# Tuning an antibody against a DUF4440 protein, side chain by side chain

The starting design is an antibody Fv that sits on a mostly helical face of a DUF4440 domain-containing protein from Alphaproteobacteria. All structures and binding effects here are computed estimates that await experimental confirmation.

Target sequence: MDHSIEDIIRALENRRIAALVSADLAVLDSLLADDLVHVHGTGKIDDKEEYLRGVAGKYKFHAIQRGDLNIRVFGDLAIVTGRLSQTVSLQGNDRLIDVDAIVTQTWIRDKDDWKQNTCHTGAIST

Starting design: VH: QVQLVQSGAEVKKPGASVKVSCKAFGYTSDRDVVHWVRQAPGQGLEWVGWIFPSIDLTNYAQKFQGRVTMTRDTSISTAYMELSRLRSDDTAVYYCARRIVKPIIQVIWGQGTMVTVSS VL: DIQMTQSPSSVSASVGDRVTIACRASESVGSYLNWYQQRPGKAPQLLIYAASTLMSGVPSRFSGSGSGTDFTLTINSLQPEDFATYYCQQYLGRTTTFGGGTKLEIK

Structure prediction before any mutation:
């Protein structure tokens, strides 16, 4: 694998996580493809606008951690699979919800930028 | 190079409304978050809210909820803040600030708009 | 809302001095903290983001430290142009809060 591209994708995923915790909509917008498909652990599917509105007004991310990431690069496509653990609360409710999942993501190279095109959250029921 | 130019000073009576504009020059993007921050004479900085123009999403400080409306006109690269039911303690300089995330993170401030509320 | 408390509210110092300004959050903000400089009659300018990362063009005599609830801005070898008011700002989550400010006066 190209270590330079793998290192870029790791840095972008770290930036995405920090932006979720800080609700940094401009950074998230720059990291996400306009045709994003985000599949939540509940099975709810968001497009980019729905996802950004959710981060801004529905979910508060208190902490997000990734386990080891398997990153496979195929030209202008990178496929990322790895564990995600996060603590979230919902608007108007202080109750903390812990989520443990395996997440598969695709990143697509667009000119000089890589953007996340798909994120599929496989909630761990056990 | 980005510049933010705000509308001119305003003098208002209590109970009126004011609408301050903030026009961007140098490049145009509806993907930057625009913050509004005010500063009463001799006082500190106070966050009023932000707008994310690309999807017309706003968030206001609780103190201003119900009195402030932030809007935009992306065709002329302009953000607006309207404050209603003005009181004398709304007298302040109102700043817009634009957070640019590419190519590097920057925060660009407008020159400020003095709003004076007096009877 | 997260309250931000700055101390001292003002400080007088001489050129060449080391100045330390403290900022305390009412609850943890992680490292999501900015420092701003505001010169008289001017708009604020971002000096430091993420608690410790200097903006491009900011002199190395400025440094930021801390995480969680307690943060410090340090100016080493104070210069005449450093006369200004300094604000911390938390930006954890969807809202943001400024500290009350610290006015730095040069003797």
């Amino acid at each position: 694998m190209d270590h330079s591209i793998e290192d870029i994708i790791r840095a972008l995923e770290n930036r995405r996580i920090a932006a979720l915790v800080s609700a940094d909509l401009a950074v998230l917008d720059s990291l996400l493809a306009d045709d994003l498909v985000h599949v939540h652990g509940t099975g709810k599917i968001d497009d980019k606008e729905e996802y950004l509105r959710g981060v801004a007004g529905k979910y508060k991310f208190h902490a997000i951690q990734r386990g080891d990431l398997n990153i496979r690069v195929f030209g202008d496509l990178a496929i990322v699979t790895g564990r995600l653990s996060q603590t979230v609360s919902l608007q108007g409710n202080d109750r903390l919800i812990d989520v443990d999942a395996i997440v598969t993501q695709t990143w697509i190279r667009d000119k000089d930028d890589w953007k996340q095109n798909t994120c599929h959250t496989g909630a761990i029921s056990t | 190079q980005v510049q933010l130019v705000q509308s001119g000073a305003e003098v208002k009576k209590p109970g009126a409304s004011v609408k301050v504009s903030c026009k961007a020059f140098g490049y145009t993007s509806d993907r930057d978050v625009v913050h509004w921050v005010r500063q009463a004479p001799g006082q500190g900085l106070e966050w009023v809210g932000w707008i994310f123009p690309s999807i017309d999403l706003t968030n206001y400080a609780q103190k201003f909820q119900g009195r402030v409306t932030m809007t935009r006109d992306t065709s002329i690269s302009t953000a607006y803040m309207e404050l209603s039911r003005l009181r004398s303690d709304d007298t302040a300089v109102y700043y817009c600030a634009r957070r640019i995330v590419k190519p590097i993170i920057q925060v660009i401030w407008g020159q400020g708009t003095m709003v004076t509320v007096s009877s | 809302d997260i309250q931000m408390t700055q101390s001292p509210s003002s400080v007088s110092a001489s050129v060449g001095d080391r100045v330390t300004i403290a900022c305390r959050a009412s609850e943890s903000v992680g490292s999501y903290l900015n420092w701003y400089q505001q010169r008289p009659g001017k708009a604020p300018q971002l000096l430091i983001y993420a608690a410790s990362t200097l903006m491009s063009g900011v002199p190395s005599r400025f440094s930021g430290s801390g995480s969680g609830t307690d943060f410090t801005l340090t100016i080493n070898s104070l210069q005449p142009e450093d006369f200004a008011t300094y604000y911390c700002q938390q930006y954890l989550g969807r809202t943001t809060t400024f500290g009350g400010g610290t006015k730095l006066e040069i003797k």

Numbering runs sequentially along each chain. Antibody residues are labelled VH or VL, and all others belong to the target.

VH W50 and VH F52 rest on target L25, with VH V33 and VH V101 against neighbouring A26. Around this nonpolar patch, VH R31, VH R99 and VH K102 pair with target aspartates. VH I55, VH L57 and VL R94 follow the stretch from E49 to G57, while VL Y32 and VL L92 meet V21. Each round modifies the current lead, the best design so far.

## CDR-H2 and the charged contacts

Round 1 tests VH I55→N, which our model estimates diminishes binding. The isoleucine lies against E49 and R53, and its backbone hydrogen-bonds to R53. The variant cannot be placed reliably, so any explanation is an inference: polar asparagine may be a poor partner for the carbon-rich stems of those long side chains.

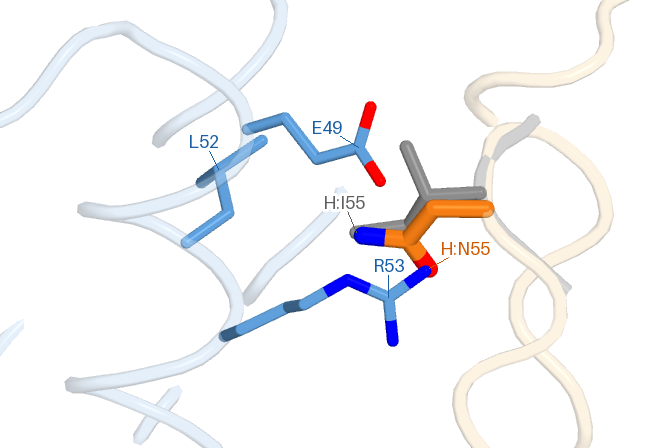
VH I55→N is overlaid on the earlier pose near target E49, L52 and R53, with the old side chain gray, the new one orange and target residues blue. Each close-up shows one of several predicted models, with close polar atoms joined by dashes; the text counts only contacts that most of the models share.

In round 2, VH R31→Y/VH R99→S is predicted to weaken binding. In the lead, VH R31 forms salt bridges with D29 and D34, and VH R99 with D24. The new arrangement is uncertain, but neutral side chains cannot keep those pairings. Either change, or both, could be responsible.

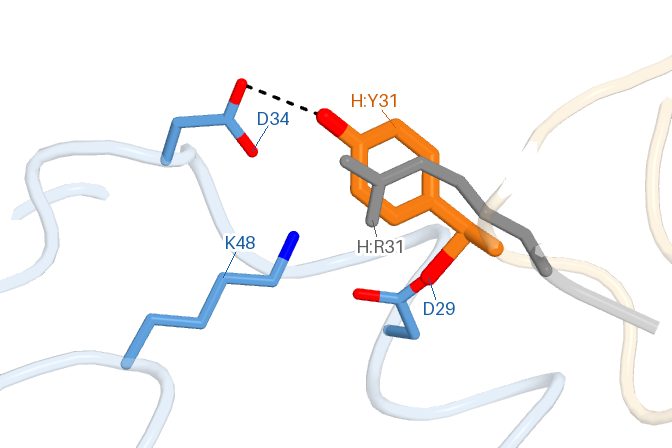
VH R31→Y is shown with target D29, D34 and K48.

Round 3 brings VH F52→K/VL R94→N, and the modelled hold on the target is looser than the current lead's. The phenylalanine covers L25 and D29, while the arginine touches A56 and G57 and hydrogen-bonds to Q91 and the A56 backbone. Placing a charge beside L25 may be costly, but no dependable structure emerges and the changes cannot be separated.

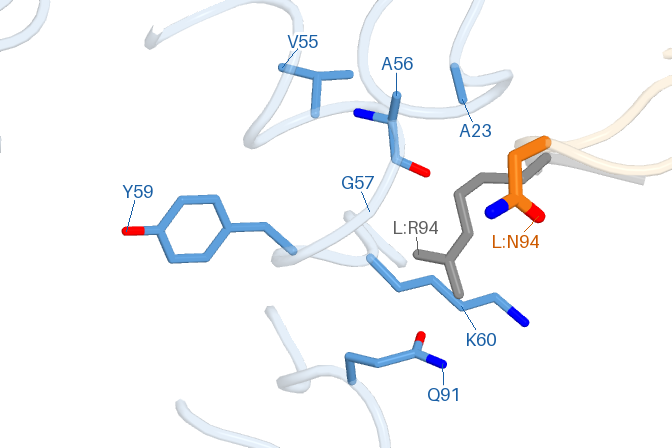
VL R94→N is overlaid on the earlier pose near target A23, A56, G57 and Q91.

The round 4 variant, VH F52→Y/VH K102→R, is expected to bind less strongly. Both changes look conservative: one adds a hydroxyl to the ring on L25, and the other enlarges the positive group paired with D113. Either site may be sensitive to shape, though the variant's position is too uncertain to tell.

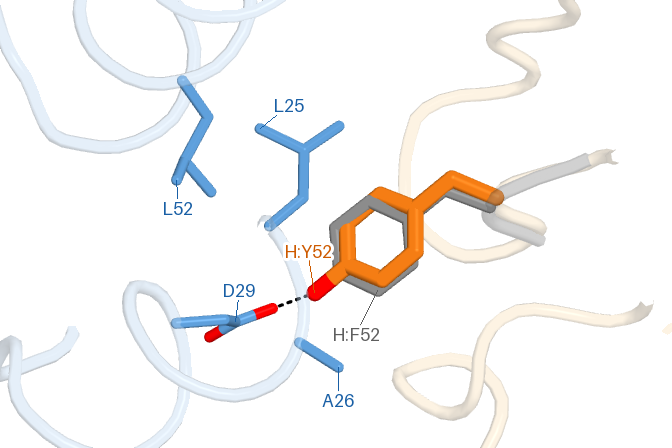
VH F52→Y is shown with target L25, A26, D29 and L52.

## The CDR-H3 loop

In round 5, VH K102→Y confers diminished predicted binding relative to the current lead. The lysine forms a salt bridge with D113, close to the like charge of K115. Tyrosine's contacts are unresolved, but losing the attraction plausibly costs more than relieving the repulsion saves.

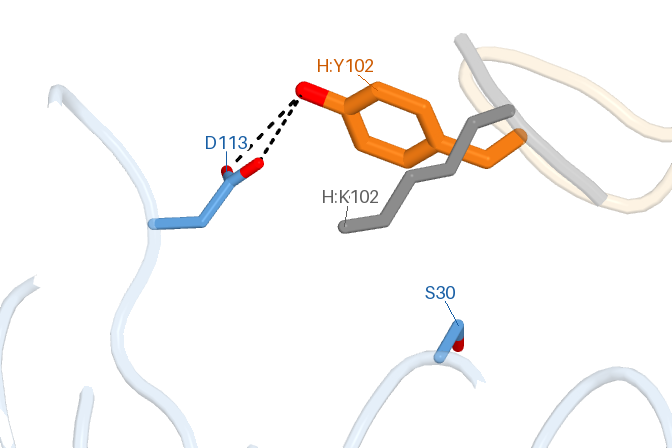
VH K102→Y is shown with target S30 and D113.

For round 6, our model estimates that VH V101→D reduces binding. Valine nestles against A26 and V27. The variant has no trustworthy pose, but aspartate would presumably have to shed water to face side chains that cannot compensate its charge.

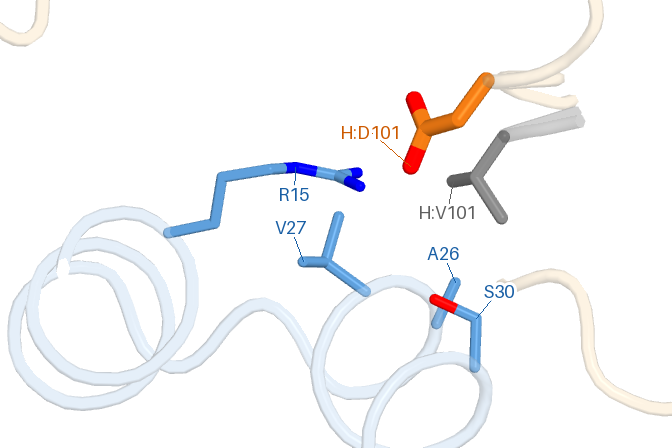
VH V101→D is shown with target R15, A26, V27 and S30.

Round 7 tries VH V101→Y, which is predicted to weaken binding. Again the geometry is unclear. Since both a charge and a large ring fare worse, the surface at A26 and V27 seems to suit a compact nonpolar group. The starting design remains the lead.

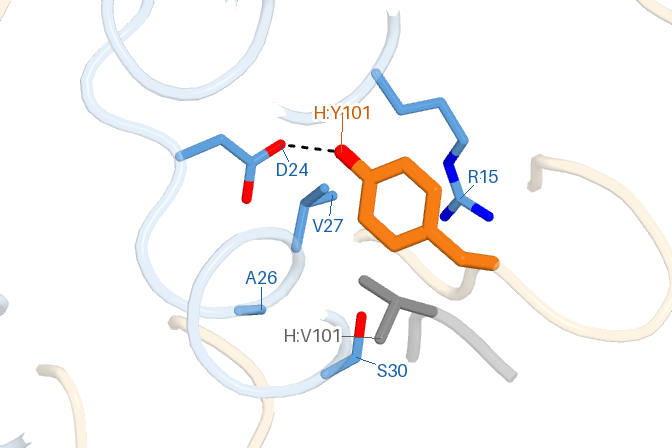
VH V101→Y is shown with target R15, D24, A26, V27 and S30.

## The VL loops and CDR-H2

Round 8 introduces VL R94→L, and the computed hold is far firmer than the current lead's. Leucine gives up arginine's hydrogen bonds and its contact with G57, stays against A56 and reaches A23. The alanines' methyl groups likely favor a hydrophobic partner that is easier to bury than arginine. Elsewhere, VL L92 gains S22, while VH L57 eases off A56 and VL Y32 off V21. This variant becomes the lead.

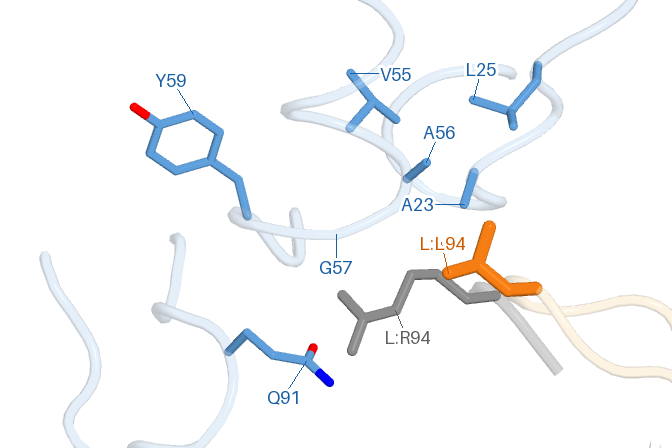
VL R94→L is shown with target A23, L25, A56, G57 and Q91.

The round 9 variant, VH S54→Y/VL Y32→F, is expected to bind much more strongly. At VH 54, serine's hydrogen bond to D29 gives way to a ring lying against D29 and L52. At VL 32, removing the hydroxyl ends a hydrogen bond to the A18 backbone but preserves contact with S22. Broader packing may outweigh the lost bonds, though neither change can be credited alone. Both are carried forward.

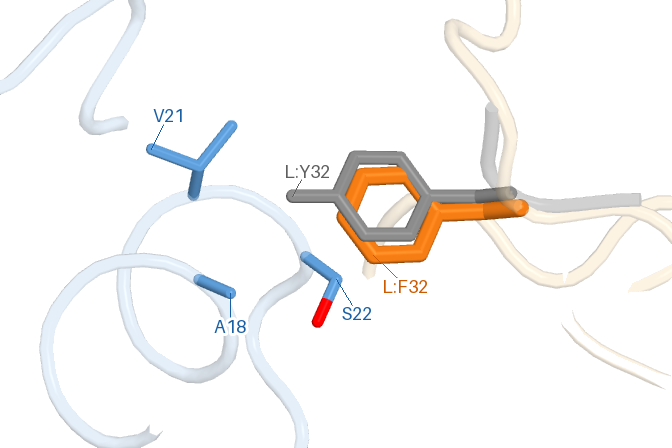
VL Y32→F is shown with target A18, V21 and S22.

## Along the helix bearing target R53

In round 10, VH L57→I confers no clear change in predicted binding over the current lead. Leucine only grazes L25, R53 and A56. Isoleucine sits closer to R53 and A56, and VH I55 picks up L52, yet the added contacts bring no evident benefit. The lead keeps VH L57.

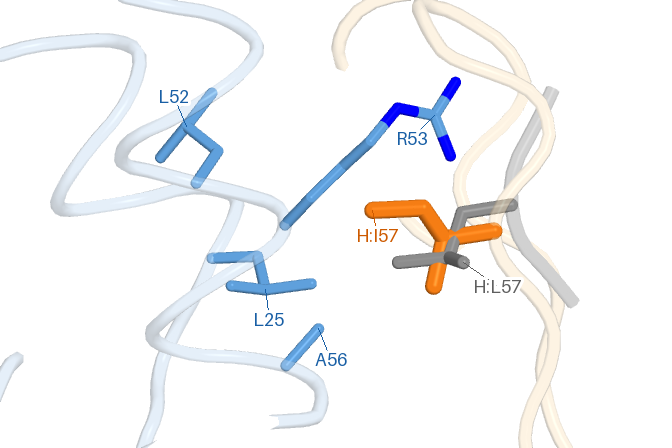
VH L57→I is shown with target L25, L52, R53 and A56.

For round 11, our model estimates that VH I55→L boosts binding. Leucine retains the contacts with E49 and R53, including the backbone hydrogen bond, and adds L52, which VH Y54 relinquishes. Unlike asparagine, it stays nonpolar, and branching farther from the backbone than isoleucine may fit this helix better. The change joins the lead.

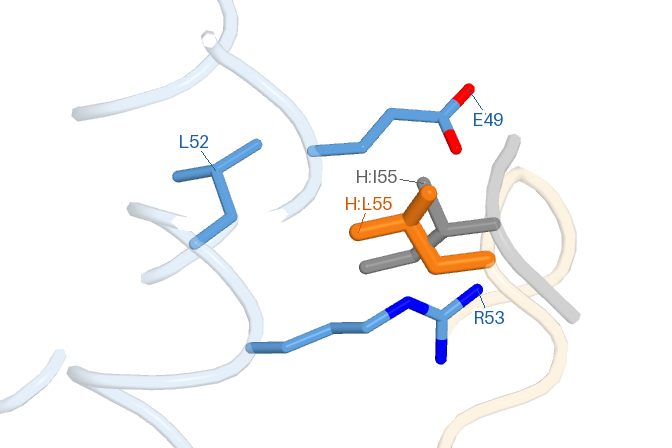
VH I55→L is shown with target E49, L52 and R53.

## Around target A26 and S30

In round 12, VH K102→P is predicted to weaken binding. In the current lead, the lysine pairs with D113, leans on S30 and hydrogen-bonds to the S30 backbone. Proline merely brushes R15 and S30, and VH V101 loses a backbone hydrogen bond to R15. Beyond removing the charge, the rigid ring may distort the loop.

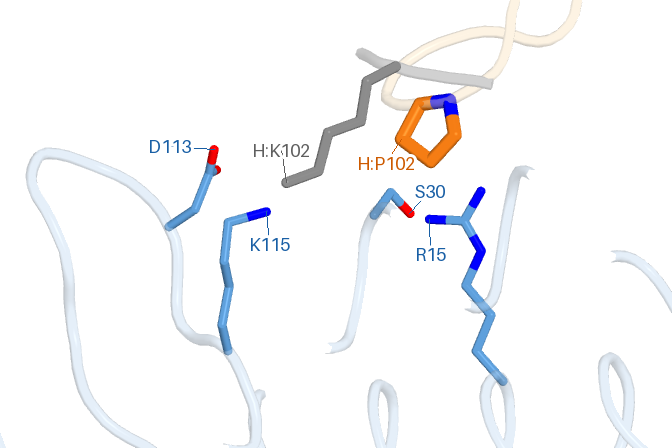
VH K102→P is shown with target R15, S30, D113 and K115.

Round 13 tests VH F52→M, whose modelled hold is looser than the current lead's. Phenylalanine now spans L25, A26 and D29, whereas methionine misses A26. VH L57 regains A56, but the bond from the VH V101 backbone to R15 disappears. A flat ring probably fills this space better than a flexible chain.

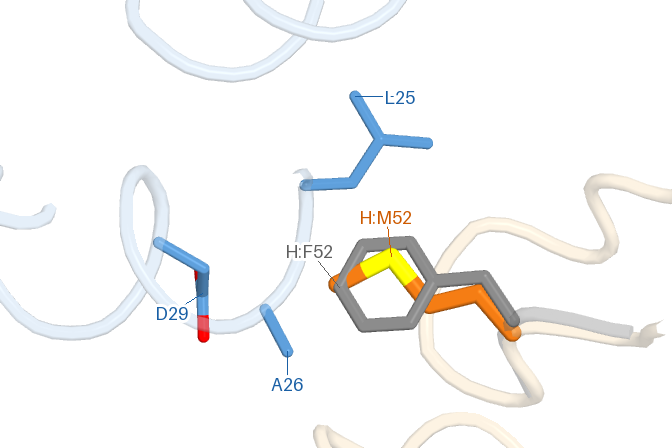
VH F52→M is shown with target L25, A26 and D29.

The round 14 variant, VH V33→T/VH K102→P, is expected to bind far less strongly. Proline touches S30 but lacks lysine's salt bridge and hydrogen bond. VH Y54 loses D29, and VH L55 loses its packing and hydrogen bond with R53, although VH L57 gains R53 and VL G93 forms a backbone hydrogen bond with V21. The drop exceeds that for proline alone, suggesting that threonine adds to the cost. Its own contacts do not explain why, since it only skims A26, as valine does in the lead.

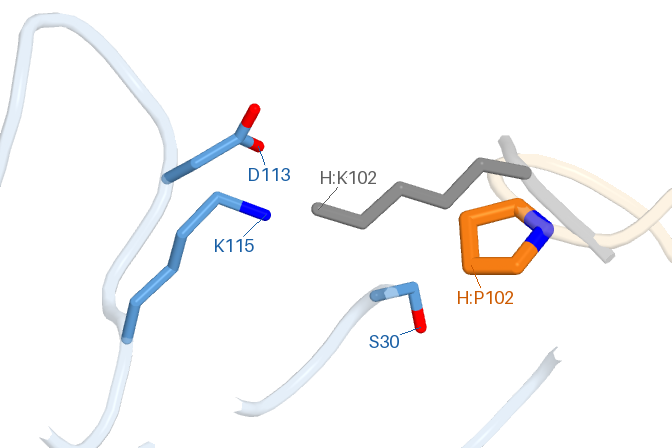
VH K102→P is shown with target S30, D113 and K115.

## The whole interface

The best design comes from round 11 and carries VH S54→Y/VH I55→L/VL Y32→F/VL R94→L. It is predicted to bind far better than the start, with a confidently modelled interface.

Final design: VH: QVQLVQSGAEVKKPGASVKVSCKAFGYTSDRDVVHWVRQAPGQGLEWVGWIFPYLDLTNYAQKFQGRVTMTRDTSISTAYMELSRLRSDDTAVYYCARRIVKPIIQVIWGQGTMVTVSS VL: DIQMTQSPSSVSASVGDRVTIACRASESVGSFLNWYQQRPGKAPQLLIYAASTLMSGVPSRFSGSGSGTDFTLTINSLQPEDFATYYCQQYLGLTTTFGGGTKLEIK

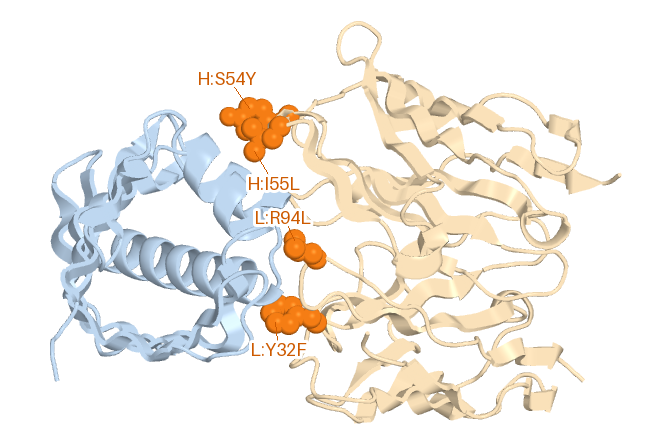
The final complex shows the target in pale blue, the antibody in pale orange and side chains that differ from the start as orange spheres.

The predictions favor well-fitted nonpolar side chains: phenylalanine at VH 52 beside VH W50 on target L25, compact valine at VH 101 on A26 and V27, leucine at VH 55 against L52, and leucine at VL 94 against A23 and A56. Tyrosine at VH 54 and phenylalanine at VL 32 are favored as a pair.

They also favor keeping positive charges opposite the target's aspartates, most clearly lysine at VH 102, with the arginines at VH 31 and VH 99 supported only jointly. They argue against polar or charged groups on the nonpolar patches, a large ring at VH 101, methionine at VH 52, and tyrosine or proline in place of the lysine that reaches target D113.